# A helical minibinder for an arginine-rich face of ribonuclease P protein

A surface crowded with arginines poses a double problem: each side chain ends in a positive charge, but also has a hydrocarbon stem and a flat head that other groups can lie against. A binder has to settle where to pair charges and where to pack. The target here was the protein component of ribonuclease P from a Chloroflexota bacterium, and the site combined basic loops with a helical stretch.

Target sequence: MMVAVMQRHLRLHRQEDFHRLRATGRVWRHPFFILSVTSNNLPHNRYGFVTSKQLGSAVTRNRIRRRLREVMSRAHPFLLSGYDLALIARVPVAGQSYQAITVAVHGLLKQAGLWETER

Starting binder, 74 residues: HLTGEEREDKERRLREHLEVYIDLSREIAEILIEIVIAAAKGNEEEVEDLVEFLIETINQLIDVIEEMPEILAE

Nothing was tested at the bench, so all structures and effects on binding are a model's predictions. A script chose the mutations, and each mutant was compared with the parent sequence, meaning the best design up to that point.

## Contacts around target A58 and R8

The first mutant combined L to Q at position 50 with E to H at position 67. Binder L50 had grazed target R8, while E67 had rested against target S57 and A58 and hydrogen-bonded to the A58 backbone. The pair probably left the binder holding the target far less tightly. No reliable complex emerged. Losing the backbone hydrogen bond is a plausible cause, but the two mutations were not separated.

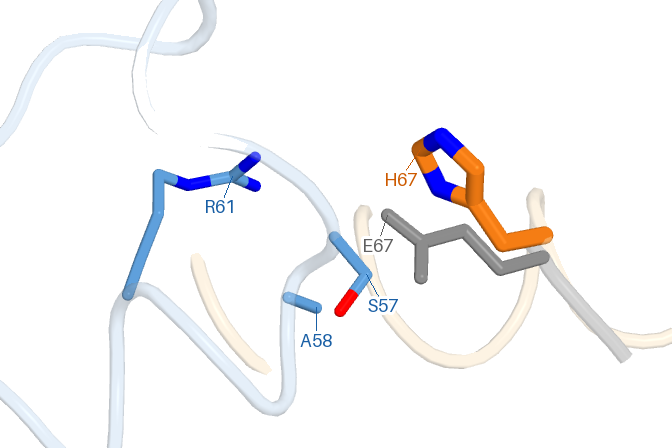
E to H at position 67, overlaid on the parent's pose near target S57, A58 and R61, with the old side chain gray, the new one orange and target residues blue. In every panel, a dashed line is a polar contact in that particular model; a bond that most other predictions lack is treated as absent in the text.

Next came I to D at position 31, in the first helix, where the isoleucine had lain against target R8. After this mutation, the binder was predicted to hold on more tightly, and the mutant became the parent sequence. D31 formed a salt bridge with R8, suggesting that charge pairing served better than packing in this particular background.

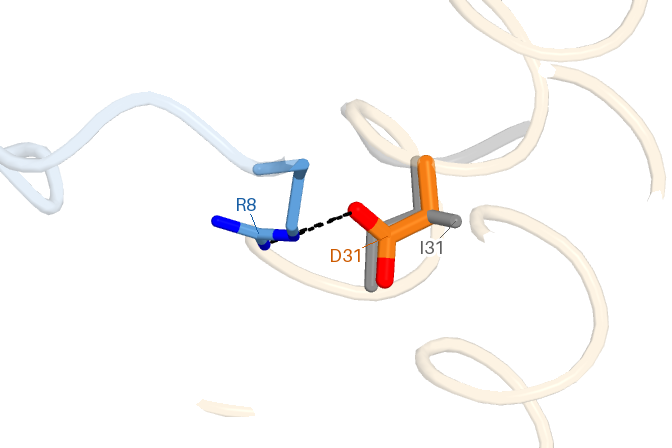
I to D at position 31, beside target R8.

E to R at position 46 was paired with F to I at position 53, both in the second helix. Binder E46 had made no lasting contact, and F53 had packed against target R8, R11 and H13. Predicted affinity improved over the parent sequence, and both mutations were carried forward. I53 kept the same partners, and R46 brushed target H9. Binder E30 gained a salt bridge to R8, while D49 lost a backbone hydrogen bond with H13. Isoleucine may have fitted the loop better, though neither mutation can take the credit alone.

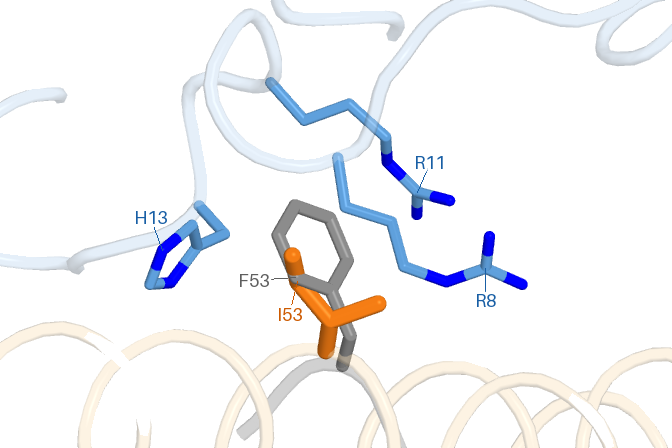
F to I at position 53, with target R8, R11 and H13.

Another mutant carried E to T at position 34 and Q to L at position 60. Binder E34 had formed a salt bridge with target R8, and Q60 had both packed against and hydrogen-bonded to target R65. What followed was an impairment of modelled binding, so the parent stayed. T34 had no stable partner, and L60 lay against target A58, N62 and R65 without the hydrogen bond. Binder E27 and E67 gained salt bridges to R65 and R61, but the E30–R8 and D49–R14 bridges and the packing of I53 on H13 disappeared. The new contacts apparently did not repay these losses.

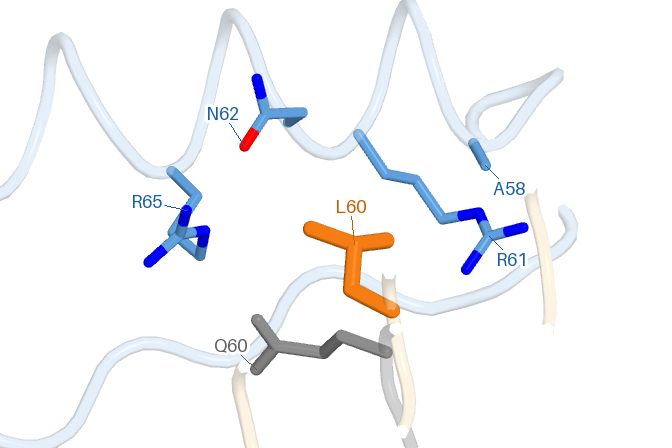
Q to L at position 60, among target A58, R61, N62 and R65.

## The target's H13 loop and V59

D to Q at position 49 came with I to D at position 53. Binder D49 had packed against target H13 and paired with R14, and I53 had covered R8, R11 and H13. The outcome for predicted engagement was a large loss. The binder could not be placed with confidence. One mutation removed a charge partner and the other put charge into a packing position, and either could have been responsible.

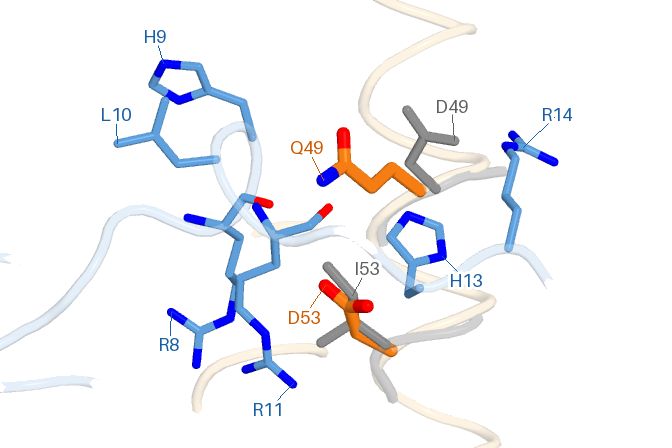
D to Q at position 49 and I to D at position 53, overlaid on the parent's pose near target R8, R11, H13 and R14.

D to E at position 49, made alone, lengthened the side chain that met target H13 and R14 by one methylene. This probably left the binder attached much less tightly, and again there was no dependable pose. Since the charge was unchanged, the position seems to need the short reach of aspartate, which glutamine also lacked.

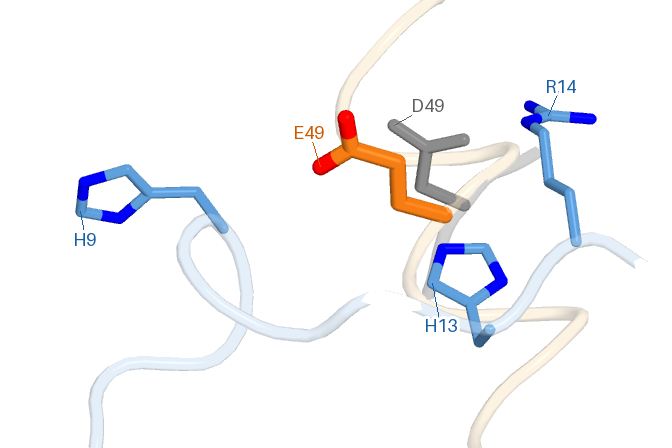
D to E at position 49, overlaid on the parent's pose near target H9, H13 and R14.

The next mutant had E to F at position 16 and E to L at position 56. Binder E16 had leaned on target V59, and E56 had formed a salt bridge with target R11. With both in place, the binder was expected to hold on far more loosely than the parent sequence. No trustworthy arrangement was found. Trading acids for bulky nonpolar groups may have weakened attraction to this basic face or crowded it.

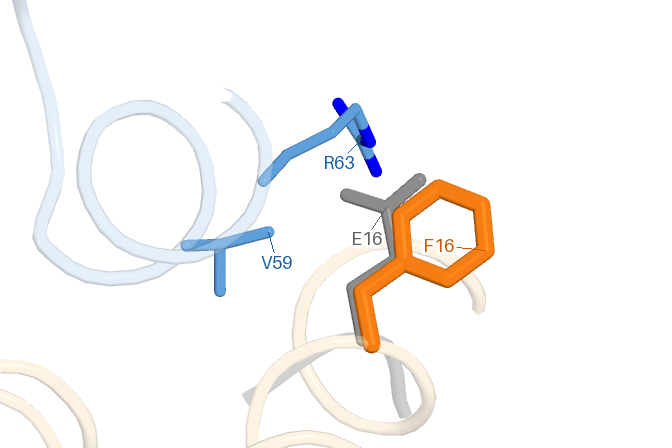
E to F at position 16, near target V59 and R63.

I to F at position 53 restored the starting residue against target R8, R11 and H13, while E to Y at position 56 replaced the acid paired with R11. Computed affinity showed a steep decline from the parent. F53 kept its partners, and Y56 packed against target H13. Binder E52 lost both its packing and its hydrogen bond there, and D49 exchanged packing on H13 for a hydrogen bond. The starting design had accommodated F53, so tyrosine, or the two rings together, may have disturbed the contacts around H13.

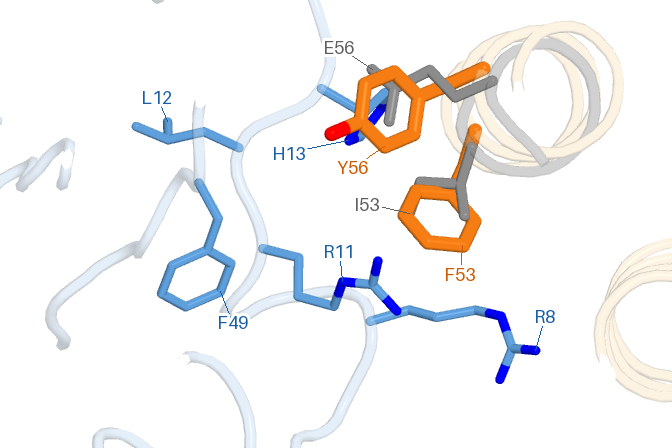
I to F at position 53 and E to Y at position 56, with target R8, R11, L12, H13 and F49.

## Target A58 and the R8–R11 stretch

E to S at position 67 shortened the binder side chain that lay on target S57 and A58 and bonded to the A58 backbone. A severe impairment of predicted binding followed, with no convincing complex. Serine is probably too short to make that bond. Together with the earlier histidine mutant, this suggested a need for both the reach and the carboxylate of glutamate.

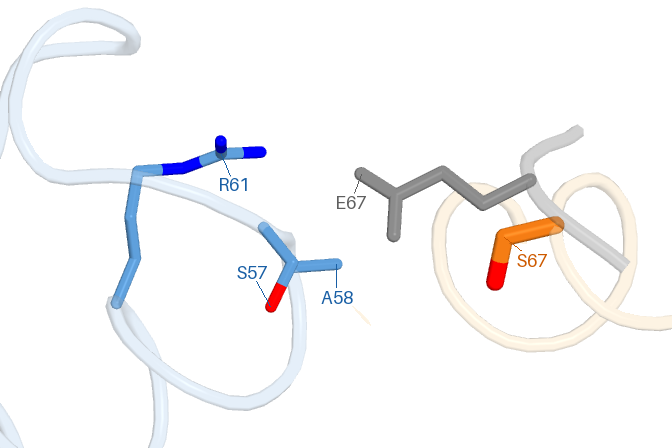
E to S at position 67, near target S57, A58 and R61.

E to M at position 30 was combined with E to D at position 56. These binder glutamates had formed salt bridges with target R8 and R11, respectively. The result for modelled engagement was a loss, and the parent was kept. Neither M30 nor D56 held a lasting contact, so giving up both charge pairs at once was the likely cost.

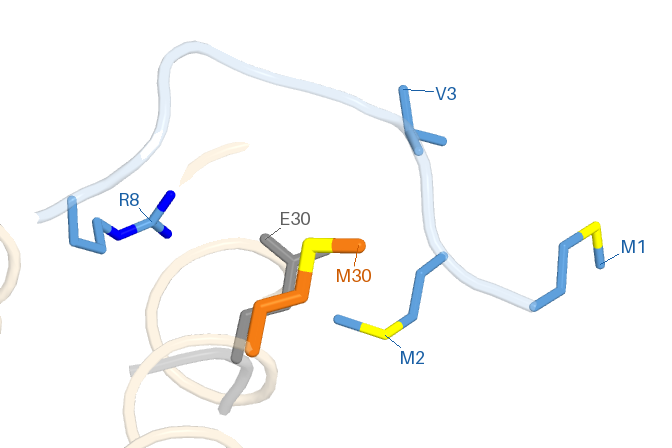
E to M at position 30, with target M1, M2, V3 and R8.

L to H at position 24 accompanied I to V at position 53. Binder L24 had only skimmed target N62, whereas I53 had packed against R8, R11 and H13. The mutant probably bound far less tightly, and its position on the target was unresolved. Valine may have been too small to cover the loop, or histidine may have been a poor fit at position 24.

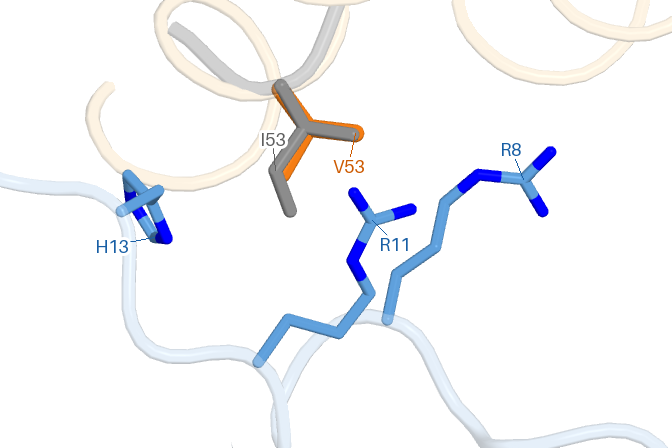
I to V at position 53, with target R8, R11 and H13.

D to I at position 31 was then tried with E to D at position 56, replacing the binder acids that paired with target R8 and R11. After these mutations, the binder was predicted to hold on more tightly, and this became the parent sequence. I31 packed against R8 again, and D56 had no steady partner. The contacts do not explain the gain, especially as the opposite mutation at position 31 had helped earlier. One possibility is that, with binder E30 now pairing with R8, packing had become more useful than another acid.

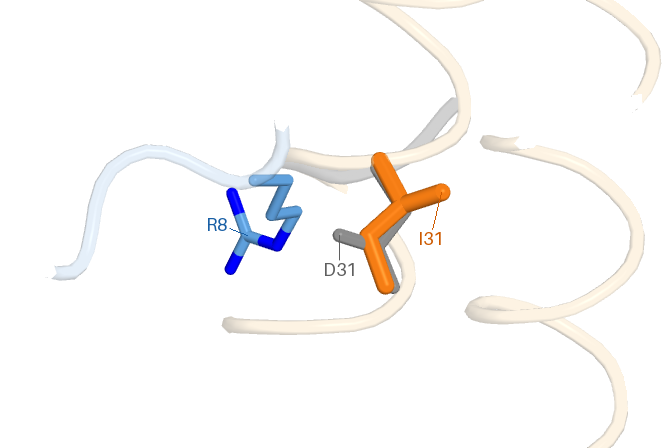
D to I at position 31, beside target R8.

## The middle of the binder's two helices

I to S at position 53 was made with D to H at position 63. In the new parent, binder I53 had packed against target R8 and H13, and D63 had formed salt bridges with target K53 and R61. Predicted affinity fell far below the parent's, and no credible pose was obtained. Lost packing and lost charge pairing could each have contributed.

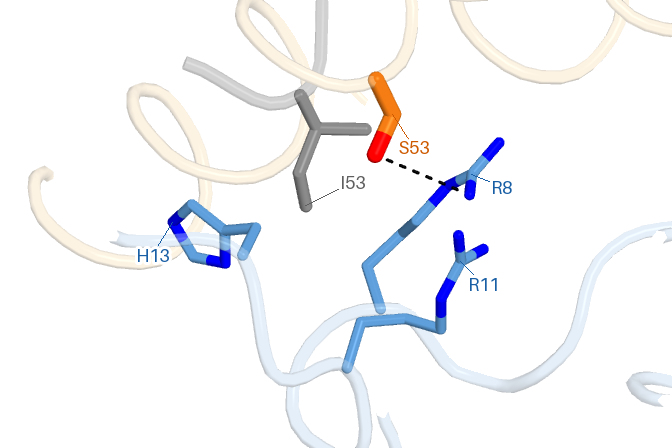
I to S at position 53, with target R8, R11 and H13.

I to E at position 53, on its own, replaced the side chain lying against target R8 and H13 with an acid. What followed was a major impairment of computed binding, without a well-defined complex. Despite the neighbouring arginines, this position appears to need a sizeable nonpolar surface, which would also fit the aspartate, serine and valine mutants.

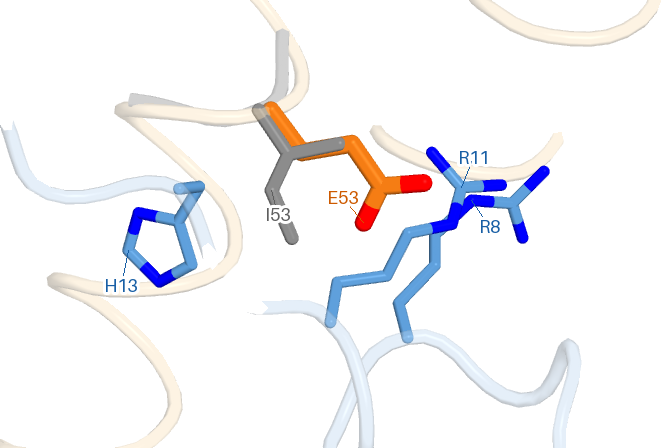
I to E at position 53, overlaid on the parent's pose near target R8, R11 and H13.

E to D at position 27 shortened the binder acid that paired with target R69. The effect on predicted engagement was a heavy loss. D27 formed a salt bridge with target R8 instead. Aspartate presumably could not reach R69, and R8 already had acidic partners.

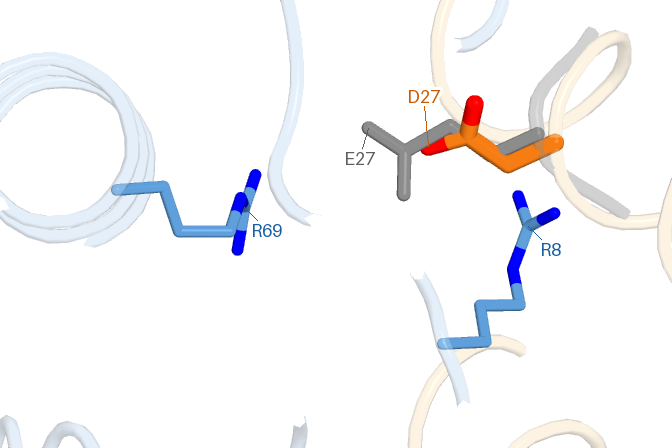
E to D at position 27, with target R8 and R69.

V to A at position 20 was paired with L to I at position 24. Binder V20 had packed against target V59 and N62, and L24 had lightly touched N62. These mutations probably left the binder holding the target much less tightly. A20 only grazed its partners, although I24 packed against N62. Binder E27 gained salt bridges to R8 and R11, while E16 lost its contact with V59 and D63 its bridge to target K53. Thinner packing around V59 may have let the binder shift.

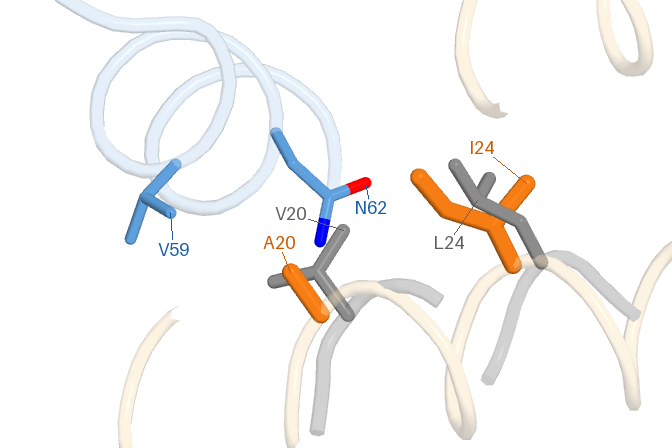
V to A at position 20 and L to I at position 24, with target V59 and N62.

## What this target wants from a binder

The best design was the mutant that restored I31 and introduced D56. It differed from the start by E to R at position 46, F to I at position 53 and E to D at position 56. It was predicted to bind far better than the start, with a confidently modelled interface.

Final binder: HLTGEEREDKERRLREHLEVYIDLSREIAEILIEIVIAAAKGNEERVEDLVEILIDTINQLIDVIEEMPEILAE

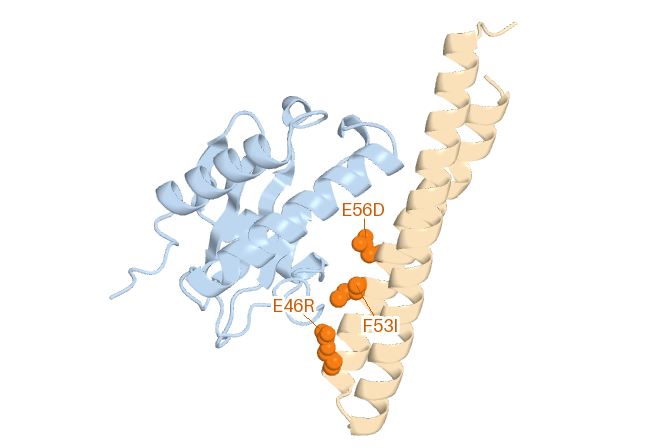
The whole final complex, with the target pale blue, the binder pale orange and side chains that differ from the start as orange spheres.

The predictions favored acids of the proper length at particular binder positions: E27 for target R69, D49 beside H13 and R14, and E67 at the A58 backbone. Single mutations supported each of these. Mutants with paired changes gave weaker support for keeping E30 and E34 at target R8, Q60 at R65, and D63 at K53 and R61.

They also favored nonpolar packing among the charges, above all binder I53 against target R8 and H13, and probably V20 against V59 and N62. Position 31 accepted isoleucine or aspartate depending on its background, and the separate contributions of R46 and D56 remained unknown.

On these predictions, a designer should avoid small or charged residues at position 53, be wary of bulky ones at position 56, and never assume that aspartate and glutamate are interchangeable.